# Nanobody mutations against a helix-turn-helix protein

Target, a helix-turn-helix protein (possibly a single domain of it): MPDVNLPAYPLLEQILKLKGFSLQPMYSNREVAEIFGVSIRAIQDRIKRGGLTPRNLPGRARFLPLDLEQFLANSLKTIR

Starting nanobody, numbered sequentially along the chain: EVQLQASGGGFVQPGGSLRLSCAASGYTIGRVSMGWFRQAPGKEREFVSAIESSGGGGTYYADSVKGRFTISRDNSKNTVYLQMNSLRAEDTATYYCAPLFSYRGILVLPDFIYWGQGTQVTVSS

The predicted pose of the binder on its target:
Amino acid sequence: MPDVNLPAYPLLEQILKLKGFSLQPMYSNREVAEIFGVSIRAIQDRIKRGGLTPRNLPGRARFLPLDLEQFLANSLKTIR
Amino acid sequence: EVQLQASGGGFVQPGGSLRLSCAASGYTIGRVSMGWFRQAPGKEREFVSAIESSGGGGTYYADSVKGRFTISRDNSKNTVYLQMNSLRAEDTATYYCAPLFSYRGILVLPDFIYWGQGTQVTVSS
């Protein structure tokens, strides 16, 4: 089903809203680093370890929003 | 651009008190849950306290600080505070604040968040 009017990316959208960024159809390594507030090296390390898997996309784009949402969901710690 | 600035650290004697501040720019602090964390040299960063977003949200404390520390929020100043009383040598650490996110009804923190510089608290005789 189309995801009209539903939060398709609940973690990513919270981060984007906090940072004042709009949701994009695709993201480069640099854009992901900026959104997550980490170095490009940190993103490259996560790619190397298999936490993020880059796609063959046009230009410098390497990730879809779904890829970022899945990565965030797999990287959570609960507050205890 | 969103920025969180922790401040208010310093040197204090055992049994003393300090109040830390976490001032936000670029967003409204009452719309986000906020957490305090600390890291002593050679130790992993640990949770200290959290306050849920506005609207009657709860407060949470690590067992080691419960009863001595109080987290609070002043929305008019866009700031979260950590009142630290009855300080002990073991409270010596760099203190950081960070936004917390809601996922499936629980507060969570992604493990990659950039923590910034923090504010140093030193408790010694």
């Amino acid at each position: 089903m189309p995801d009209v009017n539903l939060p398709a990316y609940p973690l990513l959208e919270q981060i984007l809203k906090l940072k004042g960024f709009s949701l994009q159809p695709m993201y480069s390594n640099r854009e992901v680093a900026e959104i997550f507030g980490v170095s490009i090296r940190a993103i490259q390390d996560r790619i190397k370890r298999g936490g993020l898997t880059p796609r063959n996309l046009p230009g410098r784009a390497r990730f879809l929003p779904l890829d970022l949402e899945q990565f965030l969901a797999n990287s959570l710690k609960t507050i205890r | 651009e969103v920025q969180l600035q922790a401040s208010g650290g310093g040197f204090v004697q055992p049994g003393g008190s300090l109040r830390l501040s976490c001032a936000a720019s670029g967003y409204t602090i009452g719309r986000v849950s906020m957490g305090w964390f600390r890291q002593a040299p050679g130790k992993e960063r640990e949770f200290v306290s959290a306050i849920e977003s506005s609207g009657g949200g709860g407060t949470y404390y690590a067992d080691s600080v419960k009863g001595r520390f109080t987290i609070s929020r002043d929305n008019s100043k866009n700031t979260v505070y950590l009142q630290m009383n009855s300080l002990r040598a073991e409270d010596t650490a760099t203190y950081y604040c960070a936004p917390l996110f809601s996922y499936r009804g629980i507060l969570v923190l992604p493990d990659f968040i950039y923590w910034g510089q923090g504010t140093q608290v030193t408790v010694s005789s």

All structures and binding outcomes described here were predicted by computation, and none was measured.

1. The first round made F101H in the binder's CDR3 loop, replacing a hydrophobic ring with a smaller, more polar one. The starting design had no reliable placement on the target, so the partners of F101 were unknown. Predicted affinity was lower, and the starting design remained the current lead. The mutant could not be placed with confidence either, leaving no contacts to explain the loss.

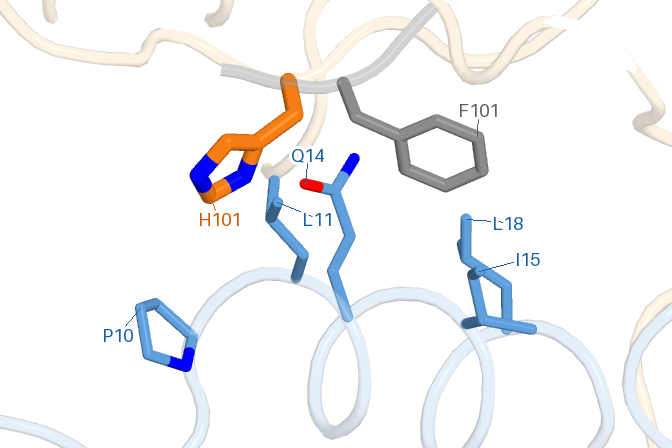
Binder mutation F101H, with the old side chain in gray, the new one in orange, and target residues P10, L11, Q14, I15 and L18 in blue. Each close-up shows one of several predicted models, with close polar atoms joined by dashes; the text counts only contacts that most of the models share.

2. Y103H put histidine in place of another CDR3 aromatic residue whose contacts were undefined. The mutant ranked about level with the current lead and was not kept. Its pose was uncertain, but the result suggested that a smaller ring could stand in for tyrosine here.

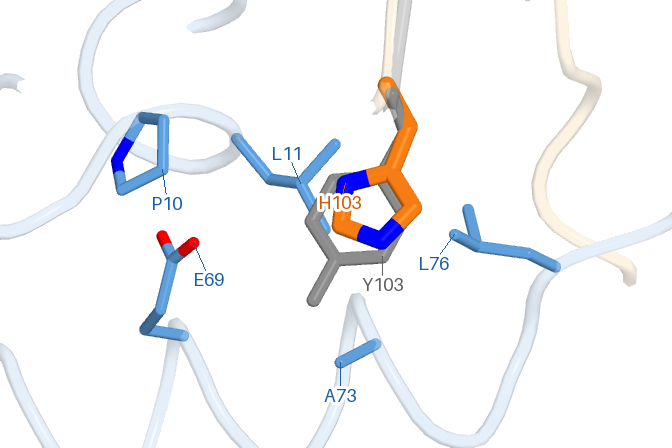
Y103H shown with target residues P10, L11, E69, A73 and L76.

3. F101Q and V108Y were made together, trading a ring for a polar amide and a small branched side chain for a large aromatic one. Neither original residue had known partners. The pair gave a predicted loss. No dependable pose emerged, and the effect could not be assigned to either mutation alone.

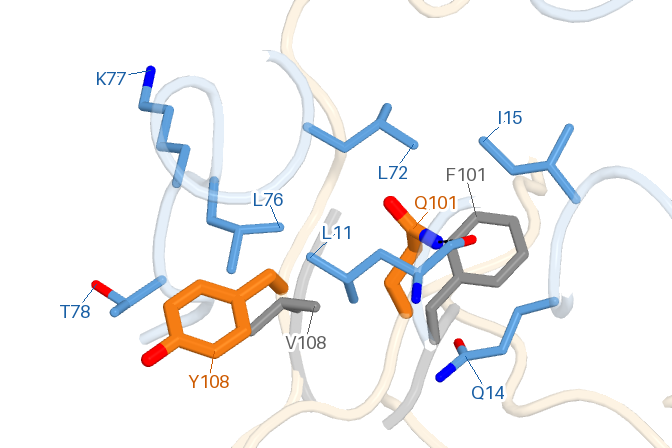
F101Q and V108Y with target residues L11, Q14, I15, L72, L76, K77 and T78.

4. Y103K exchanged the tyrosine, with its unresolved contacts, for a flexible, positively charged side chain. This was computed to be unfavorable. The model offered no trustworthy contacts, though comparison with Y103H suggested that losing the ring or adding the charge was the cost.

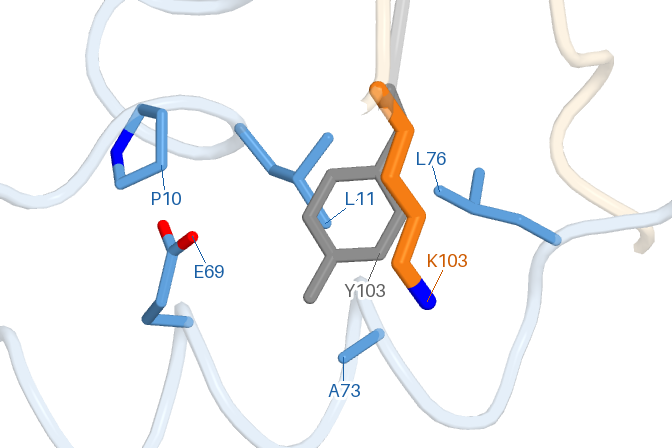
Y103K beside target residues P10, L11, E69, A73 and L76.

5. F112W enlarged an aromatic residue late in CDR3 that had no assignable target contacts. Predicted affinity was essentially unchanged, and the current lead stayed. The binding mode remained unclear, with no sign that the extra ring surface was useful.

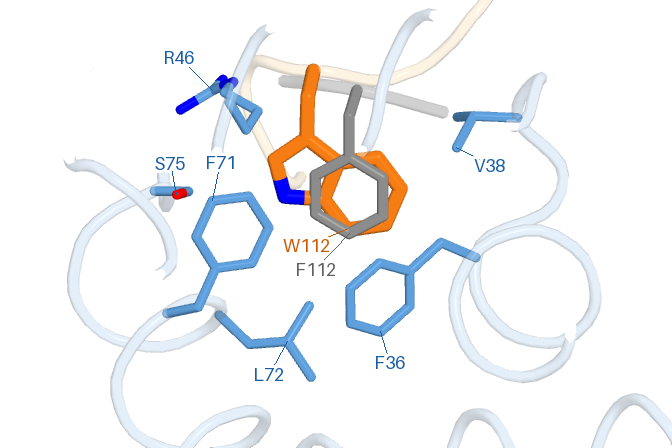
F112W among target residues F36, V38, R46, F71, L72 and S75.

6. F101R introduced a long, cationic side chain in place of the phenylalanine, whose partners were unknown. The mutant ranked worse and had no reliable pose. Taken with F101H, this hinted that binder position 101 preferred a nonpolar side chain.

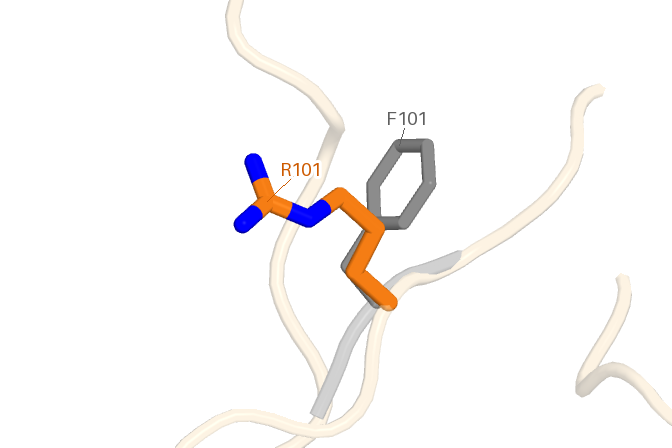
F101R with the old binder laid onto the new pose and no target residue near enough to draw.

7. L107K replaced a CDR3 leucine of undetermined contacts with lysine. The predicted effect was neutral, and the mutation was dropped. K107 only grazed target I79, perhaps too lightly to matter.

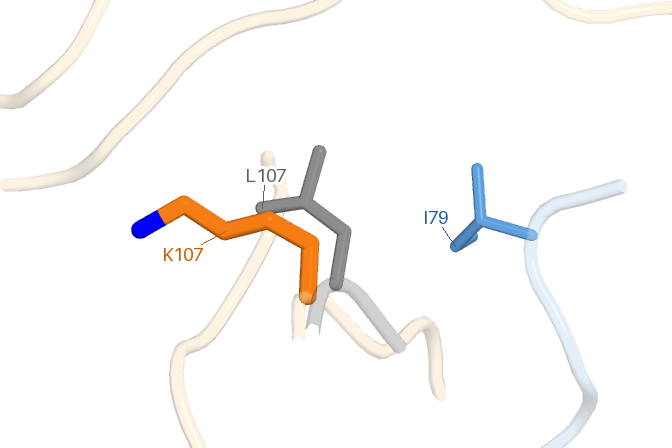
L107K next to target residue I79.

8. L100V shortened an aliphatic CDR3 side chain and was combined with F112W. Neither old residue could be located against the target. The double mutant ranked much the same as the current lead and was set aside. Its pose was unresolved, but since F112W alone had been neutral, L100V probably had little effect too.

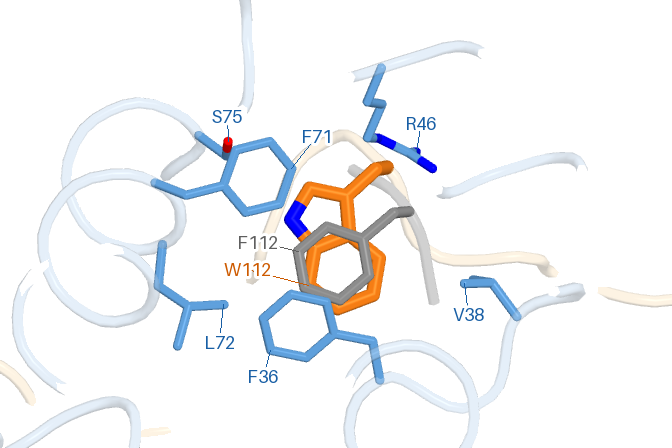
F112W from the double mutant, with target residues F36, V38, R46, F71, L72 and S75.

9. V108P placed proline at a valine with no established partners. The predicted effect was negative. Proline restricts the backbone and removes its amide hydrogen, which may have suited this stretch of CDR3 poorly, although the pose was too uncertain to confirm that.

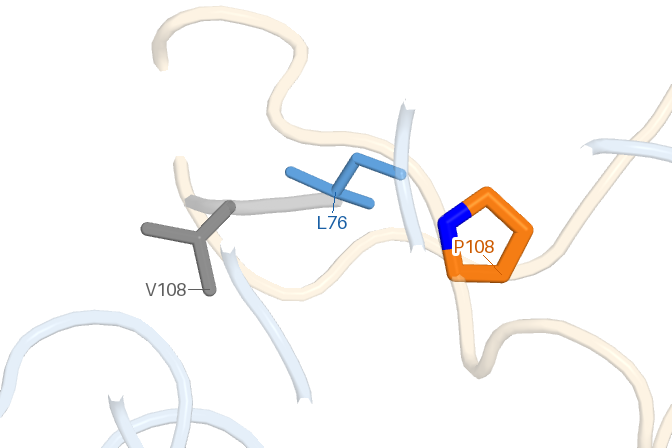
V108P near target L76, with the old binder laid onto the new pose.

10. F101H was tried again, now with Y114F, which removed a hydroxyl at the end of CDR3. Contacts were undefined for both original residues. Predicted affinity fell, and the complex stayed poorly determined. F101H had produced a loss by itself and could have accounted for this one.

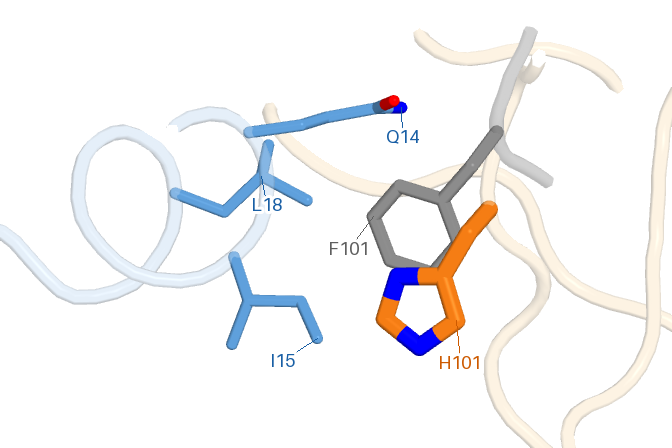
F101H from the double mutant, with target residues Q14, I15 and L18.

11. Y114R swapped that same tyrosine, of unknown contacts, for arginine. There was no appreciable predicted gain or loss, so the current lead was retained. No firm pose resulted, but the aromatic ring at binder position 114 appeared dispensable in this background.

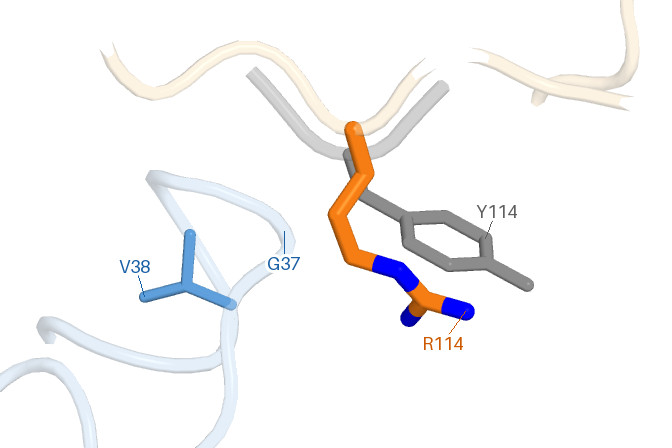
Y114R alongside target residues G37 and V38.

12. Y103S cut a tyrosine without defined partners down to a small polar side chain. The design ranked worse, again without a credible placement. Serine and lysine had both been unfavorable while histidine was tolerated, which pointed to a flat ring as the useful feature at binder position 103.

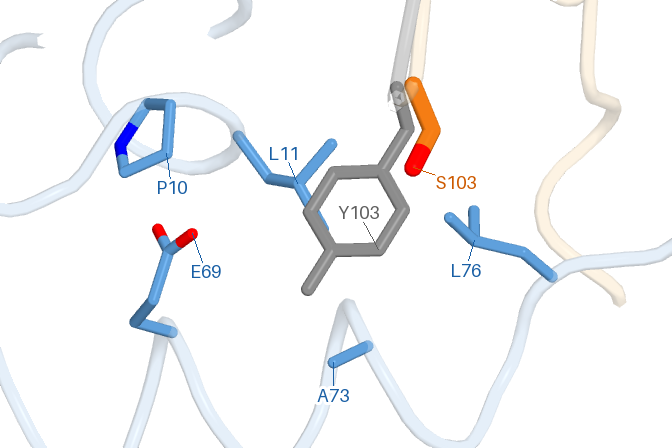
Y103S with target residues P10, L11, E69, A73 and L76.

13. F101T substituted a small, branched, polar residue for the phenylalanine, whose contacts could not be read from the current lead. The result was a predicted loss. The mutant's pose was no more informative, but the outcome agreed with a need for hydrophobic bulk at this position.

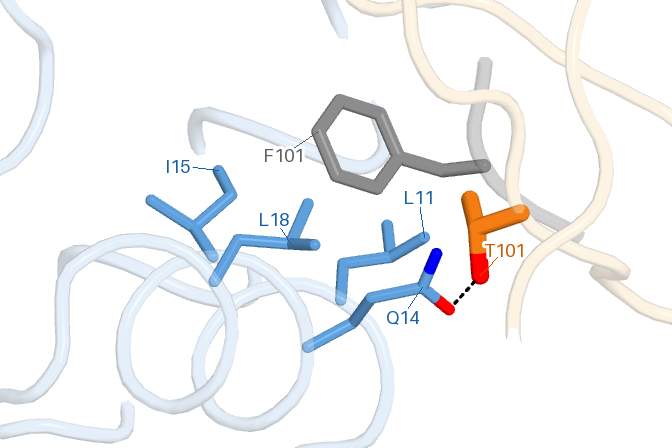
F101T beside target residues L11, Q14, I15 and L18.

14. P110L and D111P changed adjacent CDR3 residues with no known partners, in effect adding a leucine, moving a proline along by one position and removing a negative charge. The predicted gain was large, and this design became the current lead. It adopted a well-defined pose, with L110 against target L11, I15 and L72, and P111 against target F71 and S75. The leucine plausibly filled a hydrophobic patch between target helices while the relocated proline shaped the loop to fit. Neither mutation was tested alone, so the credit belonged to the pair.

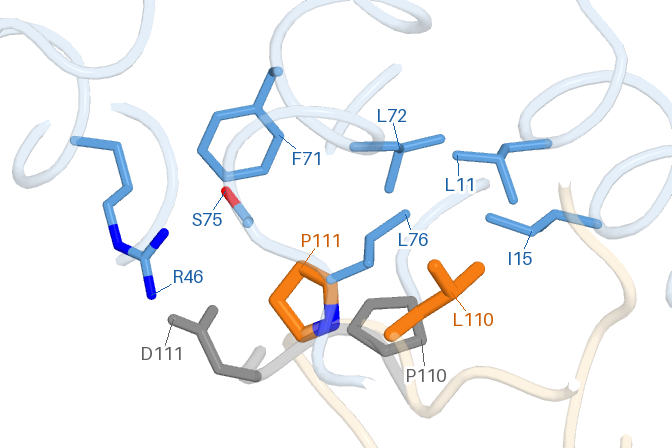
P110L and D111P with target residues L11, I15, R46, F71, L72, S75 and L76.

15. F101L kept the position hydrophobic but removed its ring, which in the current lead lay against target Q14, I15 and L18. The mutation was computed to be unfavorable. L101 retained target Q14 and I15 and picked up L11, but no longer reached L18. Elsewhere, binder Y103 lost its contact with target P10, and binder I106 its contact with target T78. Hydrophobicity alone therefore seemed insufficient, and a preference for a large, nonpolar ring fitted all the substitutions tried here.

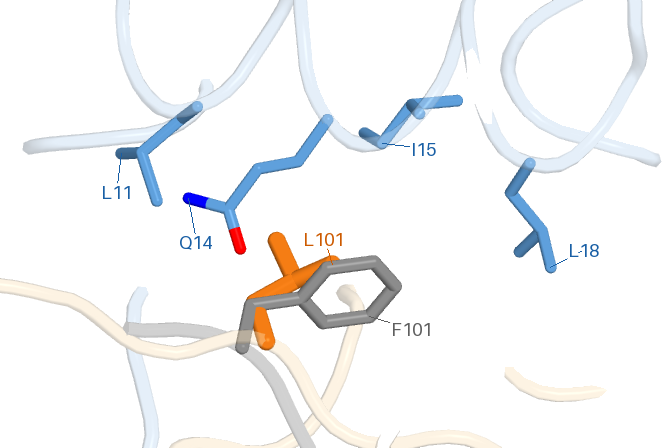
F101L against target residues L11, Q14, I15 and L18.

16. I106V and Y114H made two CDR3 side chains smaller. I106 had rested on target T78, while Y114 had only brushed target G37 and V38. Predicted affinity held about steady, and neither mutation was carried forward. V106 kept just a marginal contact with target T78, and H114 had no consistent partner, suggesting that the lost side-chain packing had contributed little.

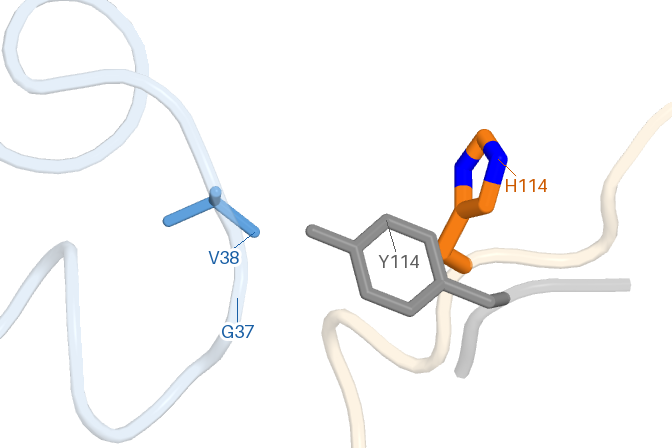
Y114H from the double mutant, with target residues G37 and V38.

17. S102D added a negative charge at a CDR3 residue whose backbone was hydrogen-bonded to target Q14. Predicted affinity was much higher, and the mutation joined the current lead. D102 made the same backbone bond, so its own contacts did not explain the gain. The new interactions lay further along the binder: I113 packed against target I15, Y114 formed a main-chain hydrogen bond with the backbone of target F36, and framework W115 met target L18. Aspartate may have favored a loop conformation that seated this segment more closely.

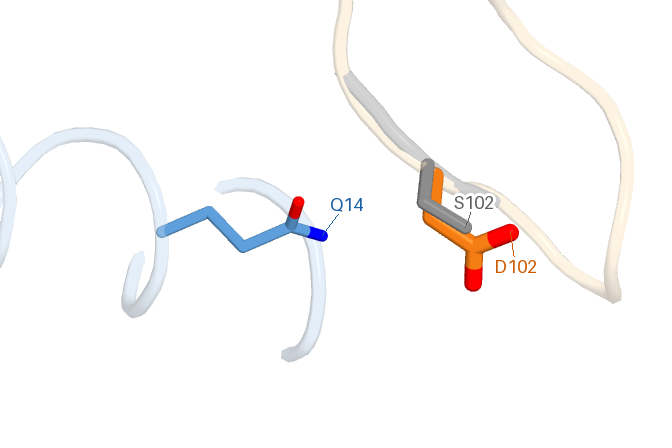
S102D with target residue Q14.

18. I106R replaced the isoleucine lying against target T78 with a longer, charged side chain. The predicted effect was positive, making this the current lead. R106 preserved the packing on target T78 and added a hydrogen bond to it. Binder L107 gained backbone-to-backbone hydrogen bonds with target I79 and R80, while binder L109 took over its packing on I79 and binder V108 lost contact with T78. Arginine offers both an aliphatic stem and a polar tip, which probably suited the threonine and helped the loop align with the target strand.

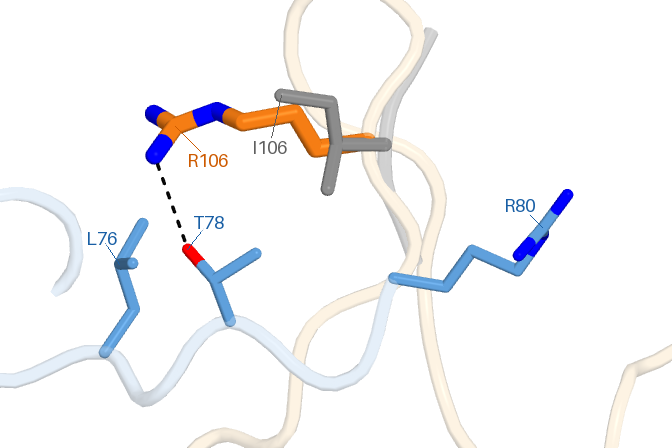
I106R with target residues L76, T78 and R80.

19. F112Y added a hydroxyl to a ring nestled among target F36, V38, A42, I43, R46 and F71. The mutant ranked about equal to the current lead and was not adopted. Y112 kept target R46 and F71 and reached S75, but gave up F36, V38, A42 and I43. The hydroxyl may have drawn the ring toward more polar surroundings with no net benefit.

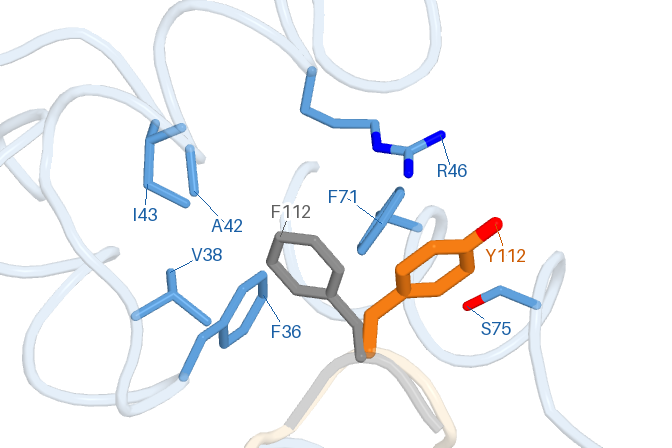
F112Y among target residues F36, V38, A42, I43, R46, F71 and S75.

The best design overall came from round 18 and carried S102D, I106R, P110L and D111P. It ranked far better than the starting nanobody, and its interface was predicted with confidence.

Final sequence: EVQLQASGGGFVQPGGSLRLSCAASGYTIGRVSMGWFRQAPGKEREFVSAIESSGGGGTYYADSVKGRFTISRDNSKNTVYLQMNSLRAEDTATYYCAPLFDYRGRLVLLPFIYWGQGTQVTVSS

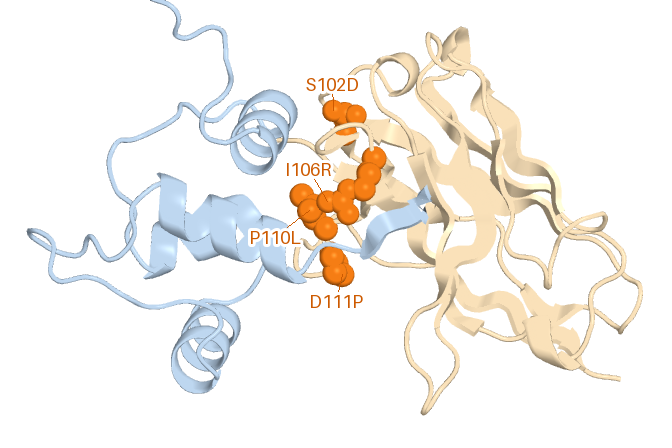
The whole final complex, with the target in pale blue, the binder in pale orange and the side chains that differ from the start as orange spheres.

The predictions favored a binder whose CDR3 covered the hydrophobic surface of the target's helices. Leucine at binder position 110 sat against target L11, I15, L72 and L76, and proline at 111 ended up against target S75, L76 and K77, so these two were best kept as a pair. Binder position 101 favored phenylalanine, lying over target Q14 and L18. Position 103 appeared to need a ring, with tyrosine contacting target P10, L11, A73 and L76. Binder F112 occupied the largely nonpolar pocket around target F36, I43 and F71, and neither tyrosine nor, in the starting background, tryptophan improved on it.

Backbone pairing was the other favored feature. Binder L107 and L109 formed main-chain hydrogen bonds along the target strand from K77 to R80, with arginine at 106 bonding to target T78. Binder Y114 paired with target F36 through its backbone, and aspartate at 102 seemed to support that arrangement indirectly. The binder's framework added contacts that no mutation tested, including F37 and F47 on target I79, Y60 on target R80, and V2, Y27 and W115 around target L18 and K19.

The predictions argued against polar, charged or smaller aliphatic residues at binder position 101, lysine or serine at 103, and proline at 108. Apart from F101L, those losses were computed in designs without a reliable pose, so their structural explanations remained tentative.